# Tuning a minibinder against a Clostridium DUF1027 protein

The target is a DUF1027 domain-containing protein from Clostridium sp.: MKDIIVLNDKKYKIIDNYGNCIKIEEIESFLTSYFDIYDYICGDYAYDRLRLKGFCDKENKNLNKINDIKGYEKYISDLCSYKCKHFLLKKEKTK

The starting binder has 92 residues: GPDFVETLRYKIPRRFAEEFQAEALAYLRLYPGGIEVSINGEPISPNQTLTFDPDDGGFVDFTIRLSKSLEEEIREAVRAELERKAKVLRKQ

Here is the predicted structure of the unmutated complex.
């Protein structure tokens, strides 16, 4: 069974939700068109406010050294201190 | 300059300055010693977070300096991400 949420009329699969911190309306307020190119949306509260970061699959034409999804765990480890609330969402394909 | 190979300058509308700051601070923290961030001419540390009154209008000036200690591919990626974010925020 998938954990699926809808943000701005698009479906996302919940990959990680440490601390049960996903708030749809808050995420939508931060989710500008800047994030349209990414395959994943990561969020954290390391500074007590939501911060979003996009990540790409290997096949994404916008892939670079710092947005590869393989770096997600290191990104969180480096920026999200011990027990910092964070999440990872993956865009679902639209039928 | 002595150890910097790139200096990036962005004018960000004040109402979006906190969003741009969040990304710049993330890079400052991820690459200690490799990135310097200044806001309106004042250097900031990774532990600082400035607030901006969106009702004041105008722009906030960001200066991002990238050190030669960073791999070239990382510098290119940071530049690309910041430039794209700045472009999006200025169009709003």
């Amino acid at each position: 069974m998938k954990d699926i949420i809808v943000l701005n009329d698009k479906k996302y699969k919940i990959i990680d939700n440490y601390g049960n911190c996903i708030k749809i309306e808050e995420i939508e307020s931060f989710l500008t068109s800047y994030f349209d190119i990414y395959d994943y949306i990561c969020g954290d509260y390391a500074y007590d406010r939501l911060r979003l970061k996009g990540f790409c699959d290997k096949e994404n034409k916008n892939l670079n050294k710092i947005n590869d999804i393989k770096g997600y765990e290191k990104y969180i480890s480096d920026l999200c201190s011990y027990k910092c609330k964070h999440f990872l969402l993956k865009k679902e394909k639209t039928k | 300059g002595p150890d910097f190979v790139e200096t990036l300058r962005y004018k960000i509308p004040r109402r979006f300055a906190e969003e741009f700051q969040a990304e710049a601070l993330a890079y400052l923290r991820l690459y200690p010693g490799g990135i310097e961030v200044s806001i309106n001419g004042e250097p900031i540390s990774p532990n600082q977070t400035l607030t901006f009154d969106p009702d004041d209008g105008g722009f906030v000036d960001f200066t991002i300096r990238l050190s030669k200690s960073l791999e070239e591919e990382i510098r290119e990626a940071v530049r690309a991400e910041l430039e794209r974010k700045a472009k999006v925020l200025r169009k709003q």

The target's site offers aromatic rings (Y34, Y38, Y47, Y75), aliphatic side chains (I37, I66, L79), polar amides (N64, N67) and positive charges (R49, R51, K53, K65). The binder meets it mainly with two helices.

All structures and outcomes here are computed, not measured. Each trial makes replacements in the template, the best design so far.

## Trial 1: V78Q

Q: Does V78Q retain, exceed or fall short of the template's binding?

A: It is predicted to fall far short. V78, on binder helix 2, only grazes target I66, yet glutamine leaves no reliable model of the complex. A longer, polar side chain may disturb how this helix sits.

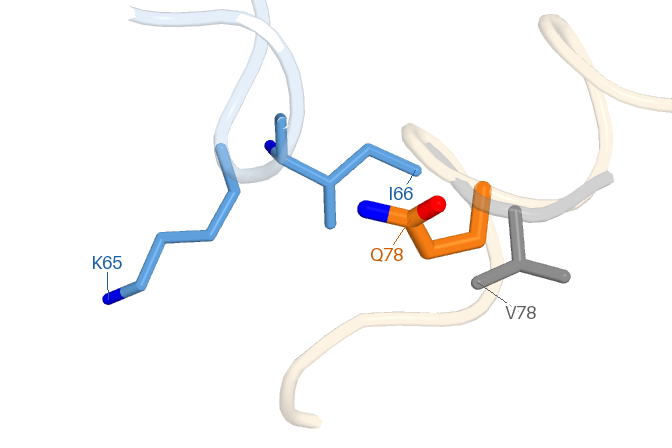
V78Q overlaid on the template's pose near target K65 and I66, with the old side chain gray, the new one orange and target residues blue. These views use one predicted model apiece and draw its polar contacts as dashes; the text follows the consensus of the predictions, so the two can differ.

## Trial 2: I35V

Q: Does I35V weaken or strengthen the binder's grip?

A: Neither; the predicted grip is essentially unchanged. Neither side chain at this position on binder strand 2 makes lasting contact with the target. The template keeps isoleucine.

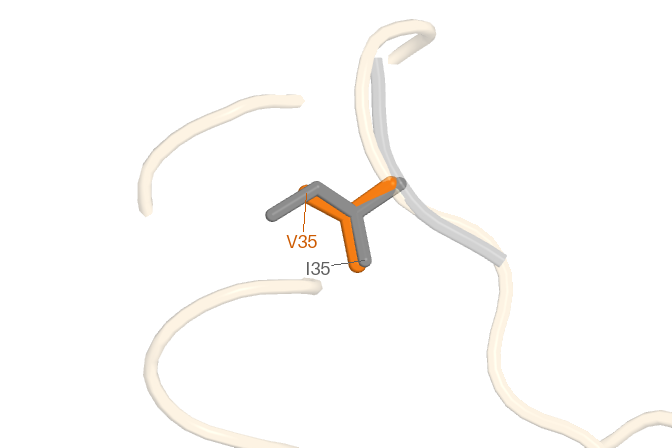
I35V, with no target residue near enough to draw.

## Trial 3: A26I

Q: What is the verdict on A26I?

A: Favourable; predicted binding goes up, and A26I joins the template. On helix 1, alanine rests against target R51, while isoleucine reaches K53 too, probably covering more of their hydrocarbon stems. Elsewhere, binder E19 gains a hydrogen bond to target T32, and binder R29 loses one to target Y47.

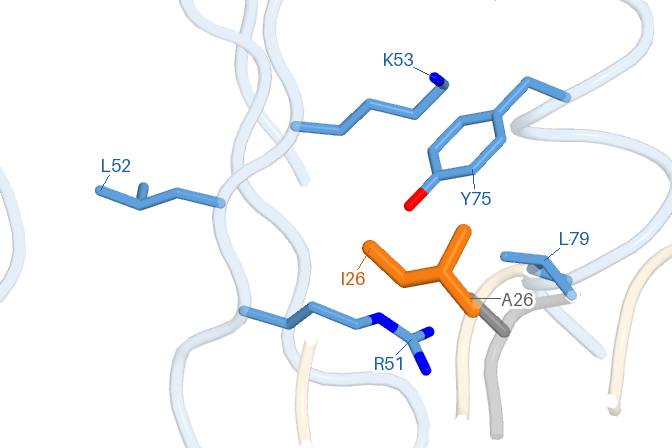
A26I beside target R51, L52, K53, Y75 and L79.

## Trial 4: T51D

Q: Does T51D make this a weaker binder?

A: Not weaker, just equivalent in the prediction. The binder's loop threonine has no regular partner on the target, whereas aspartate forms a salt bridge with target R49. The cost of shedding water may cancel that attraction. Threonine stays.

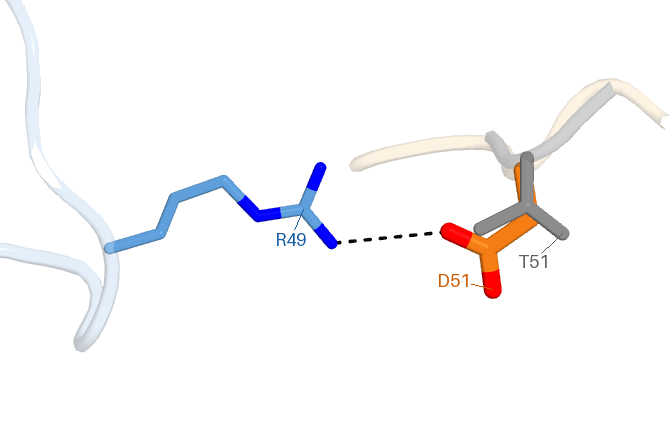
T51D beside target R49.

## Trial 5: E71D and A77R

Q: Do E71D and A77R improve, impair or maintain binding?

A: They are expected to impair it severely, and no convincing complex emerges. In the template, loop residue E71 pairs with target K65, and A77 on helix 2 nestles against target N64 and I66. Arginine may be too large there, though this trial cannot separate the replacements.

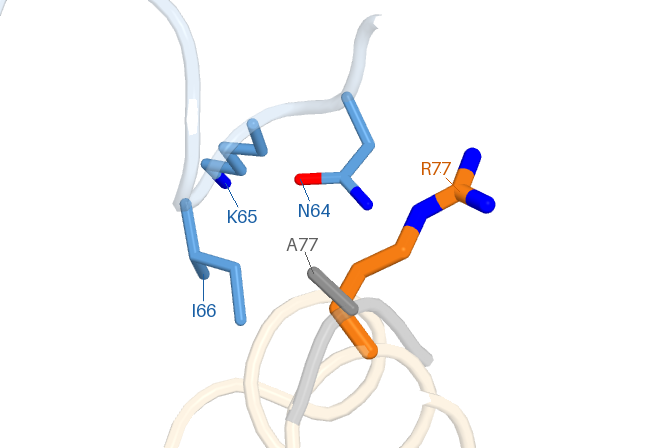
A77R beside target N64, K65 and I66.

## Trial 6: N47F

Q: Does N47F match, exceed or fall short of the template?

A: Its computed binding falls far short. Binder N47 sits in a loop and merely brushes target Y47; with phenylalanine, the binder's placement becomes uncertain. So faint a contact does not explain so large a loss.

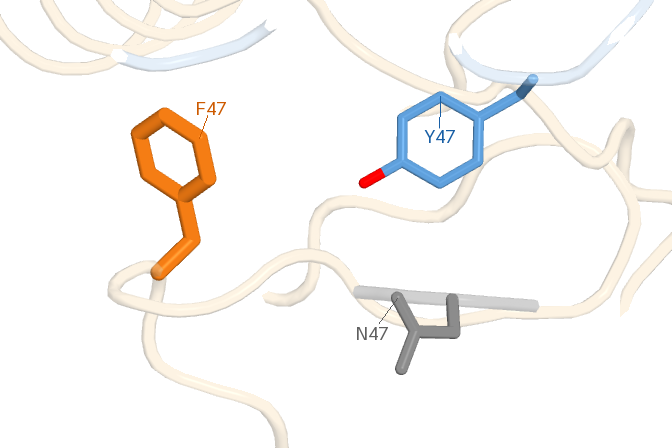
N47F overlaid on the template's pose near target Y47.

## Trial 7: Y27I and E81K

Q: Do Y27I and E81K loosen or tighten the grip?

A: They greatly loosen the predicted grip, leaving no dependable bound arrangement. Binder Y27 and E81 both lie against target I66, and E81 hydrogen-bonds to target Y34, Y38, N64 and N67. Lysine's side chain cannot accept hydrogen bonds and plausibly breaks that network, but losing the ring may also matter.

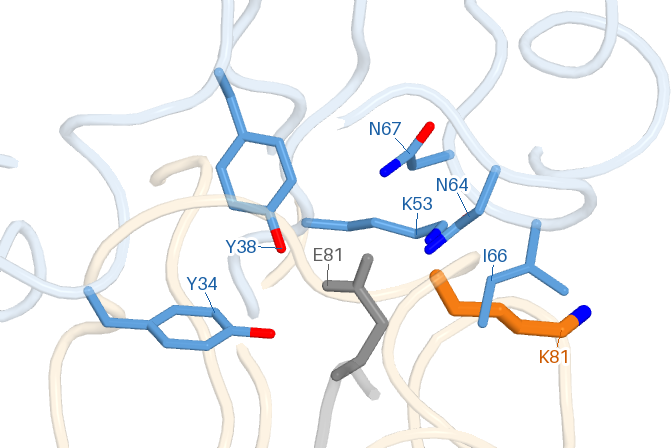
E81K overlaid on the template's pose among target Y34, Y38, N64, I66 and N67.

## Trial 8: E23I and V78F

Q: What verdict do E23I and V78F earn?

A: Unfavourable; modelled binding goes down. On binder helix 1, I23 still touches target Y34 but lacks glutamate's hydrogen bond to it, and binder E81 loses its bond to that tyrosine too. Binder F78, like valine, only skims target I66. The lost bonds are a plausible cause, though neither replacement is tested alone.

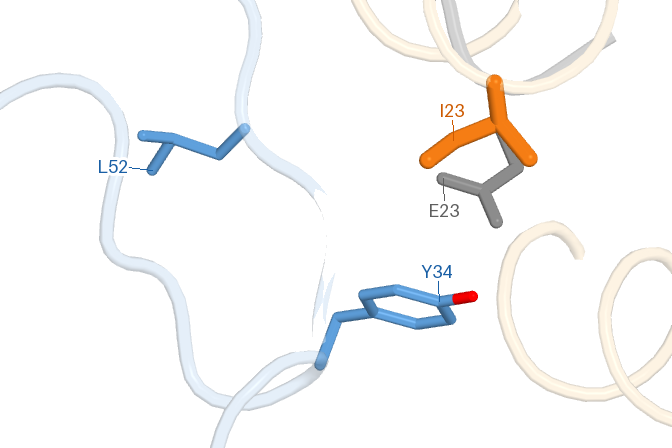
E23I beside target Y34 and L52.

## Trial 9: I26V

Q: Is the binder weaker with I26V?

A: Yes, it is predicted to be much weaker. Binder I26 spans target R51 and K53, while the shorter valine yields no trustworthy complex. Lost reach cannot be the whole explanation, since the still smaller alanine supports the starting interface.

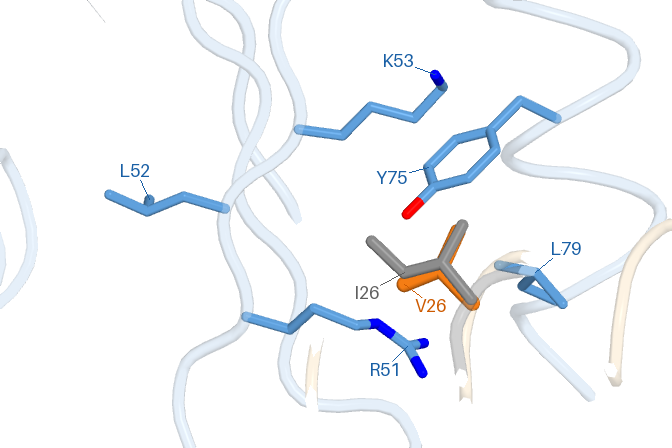
I26V overlaid on the template's pose near target R51, K53, Y75 and L79.

## Trial 10: Y27H

Q: Is Y27H likely to improve, impair or maintain binding?

A: The prediction is heavy impairment, with no clear docking position. Y27 on binder helix 1 leans on target I66, and histidine's smaller, more polar ring probably covers that greasy side chain poorly.

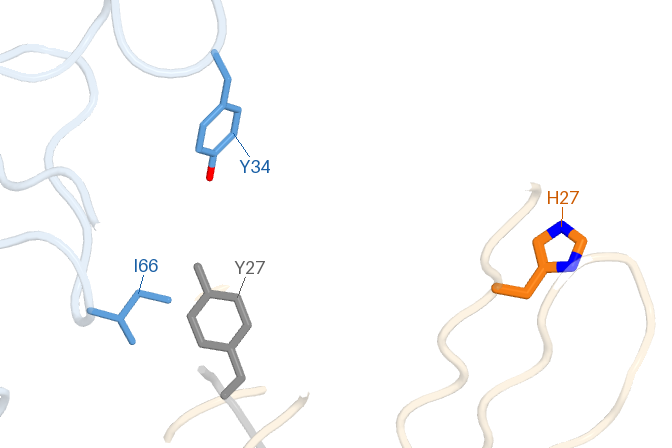
Y27H overlaid on the template's pose near target Y34 and I66.

## Trial 11: A77K and K85N

Q: With A77K and K85N, does binding equal, exceed or fall short of the template's?

A: It falls far short in the prediction, and the binder cannot be placed reliably. On binder helix 2, A77 fits against target N64 and I66, and K85 lies on target Y34. Either replacement could be responsible, but the echo of A77R suggests crowding at position 77.

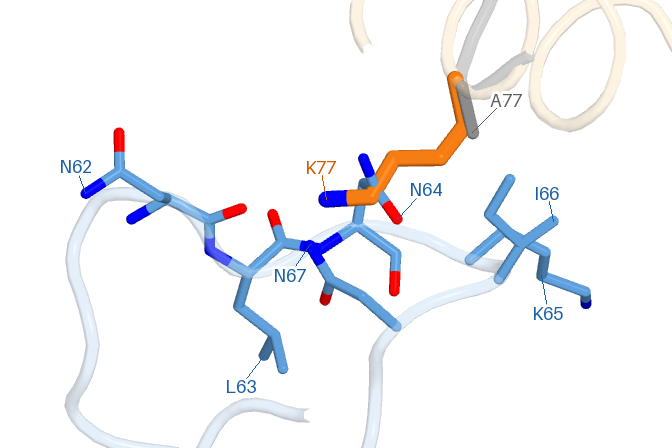
A77K overlaid on the template's pose beside target residues N62 through N67.

## Trial 12: R84M

Q: Does R84M weaken or strengthen the hold on the target?

A: It weakens the modelled hold. R84 on binder helix 2 touches target Y34 and I37, and hydrogen-bonds to the target's Y38 and Y34 backbone. Methionine keeps only the packing against Y34, suggesting that arginine's polar tip matters.

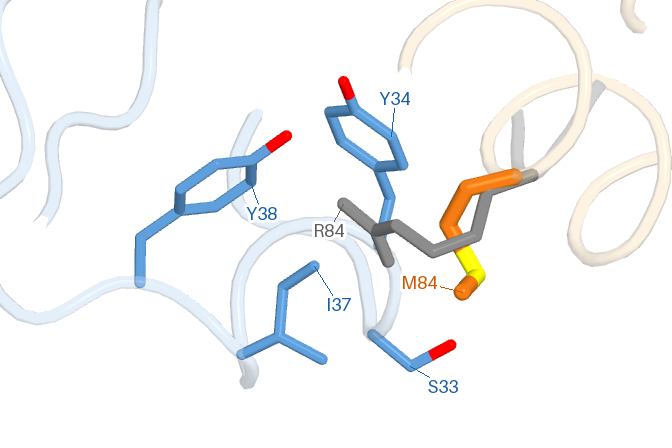
R84M beside target S33, Y34, I37 and Y38.

## Trial 13: E19N

Q: How should we judge E19N?

A: Favourably; computed binding rises, and E19N enters the template. On helix 1, glutamate hydrogen-bonds to target T32, whereas asparagine only brushes target F30 and T32. The contacts do not explain the gain, though a neutral side chain may be cheaper to pull from water.

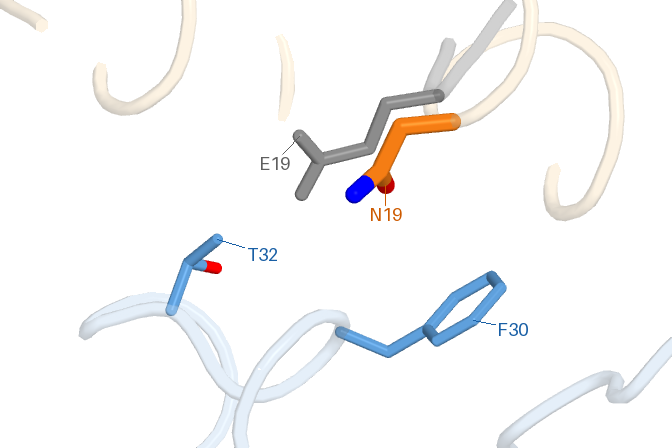
E19N beside target F30 and T32.

## Trial 14: A22G

Q: Does A22G give a weaker binder?

A: Yes, far weaker by prediction, with no credible bound structure. Binder A22 hardly meets target R51, so the cause may be internal: glycine's flexibility tends to destabilize helices and could loosen helix 1.

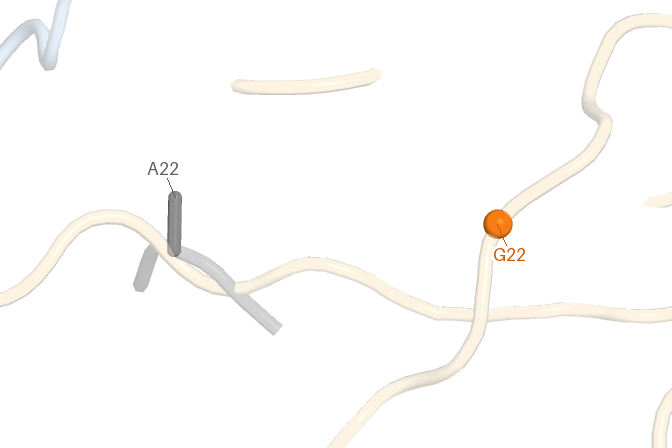
A22G overlaid on the template's pose, with no target residue close enough to show.

## Trial 15: N47D

Q: Should N47D improve, impair or maintain binding?

A: It is expected to maintain it. Binder N47 now makes no consistent target contact, and aspartate only grazes target Y47. The loop seems to tolerate a side chain of similar size. The template is unchanged.

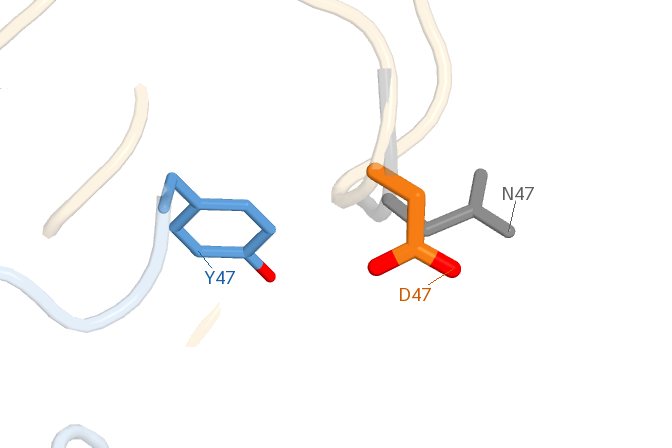
N47D beside target Y47.

## Trial 16: R29S

Q: Does R29S retain, surpass or fall below the template's binding?

A: It is predicted to retain it. R29 on binder helix 1 rests on target Y47 but sits near the like charge of target R51. Serine gives up both and touches target L79, so losses and gains may balance. Arginine stays.

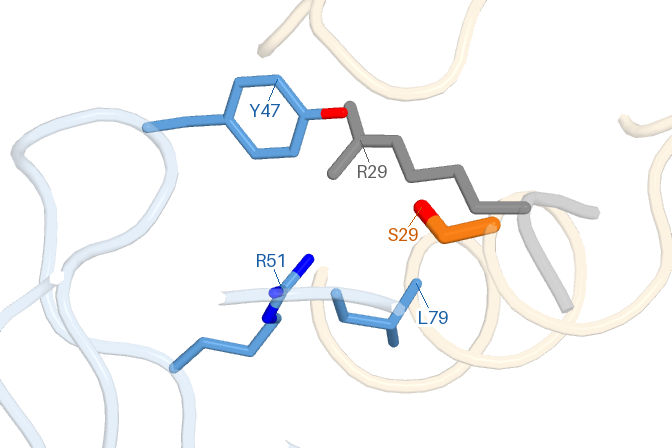
R29S among target Y47, R51 and L79.

## Trial 17: E71F and E73R

Q: Do E71F and E73R weaken or strengthen the grip?

A: Neither; the computed grip hardly moves. Both binder glutamates only skim target K65 in this template. Phenylalanine loses that touch, while arginine, on helix 2, lies against the lysine. Neither replacement is kept.

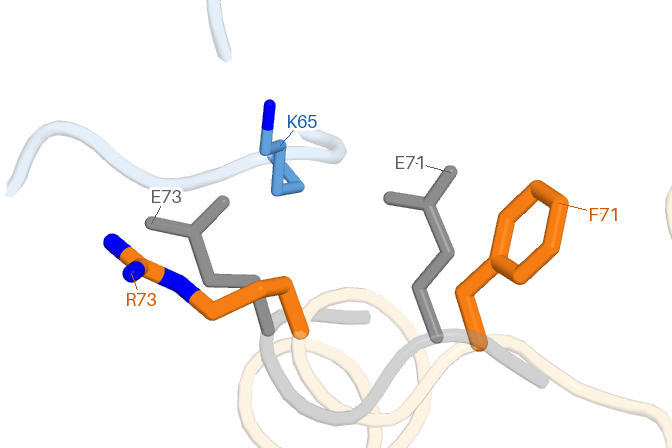
E71F and E73R near target K65.

## Trial 18: N47D and K85L

Q: What is the verdict on N47D with K85L?

A: Favourable; predicted binding goes up, and both join the template. Binder D47 has no stable target contact, L85 lies on target Y34 as lysine does, and binder Y31 now meets target I66. Since N47D alone is neutral, leucine probably drives the gain by giving the ring a nonpolar partner, although a joint effect remains possible.

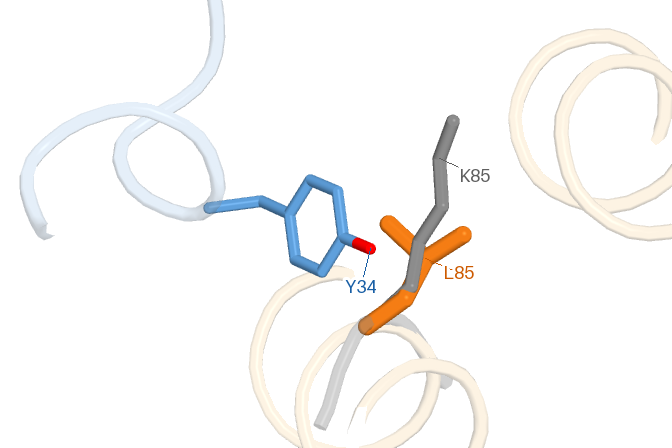
K85L beside target Y34.

## Trial 19: E71D

Q: Does E71D alone weaken the binder?

A: No, predicted binding is equivalent, although the shorter aspartate loses the salt bridge to target K65. Glutamate stays. The result points to A77R as the likelier problem in trial 5, albeit on a different template.

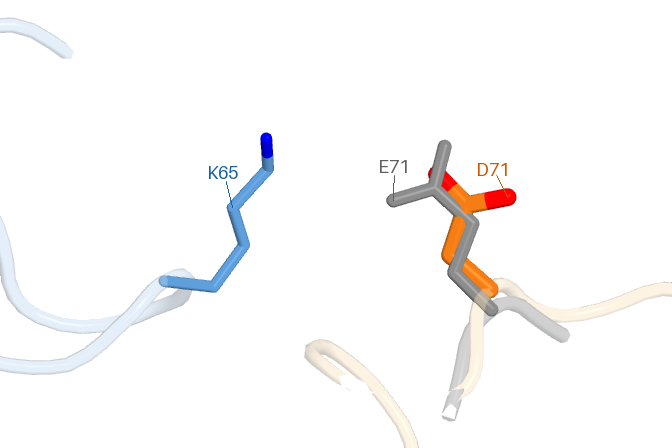
E71D near target K65.

## The final design

The best design comes from trial 18. It carries E19N, A26I, N47D and K85L, and is predicted to bind far better than the start, with a confidently modelled interface.

Its sequence is: GPDFVETLRYKIPRRFAENFQAEALIYLRLYPGGIEVSINGEPISPDQTLTFDPDDGGFVDFTIRLSKSLEEEIREAVRAELERLAKVLRKQ

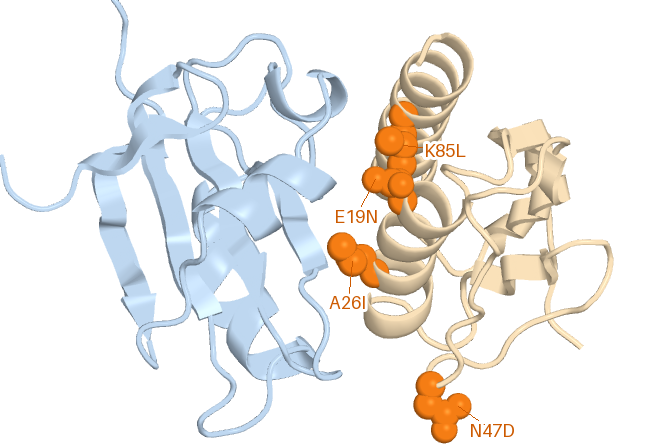
The final complex, with the target pale blue, the binder pale orange and side chains that differ from the start as orange spheres.

## What this target wants

The predictions favor hydrogen bonds around target Y34 and Y38, flanked by nonpolar packing. Binder E23, E81 and R84 supply the bonds, while L85 and V88 cover target Y34. Around target I66, they favor tyrosine at binder position 27 and a small alanine at 77. Against target R51 and K53, isoleucine is the best residue tried at binder position 26, and near target T32, asparagine beats glutamate at 19.

They disfavor glycine at binder position 22, valine at 26, histidine at 27, phenylalanine at 47 and methionine at 84. Larger residues at 77 or 78 and loss of the glutamates at 23 or 81 also look risky, though that evidence comes mostly from paired replacements. Adding a salt bridge to target R49 or removing one to target K65 barely shifts predicted binding, so close fit and the hydrogen-bond network appear to deserve priority.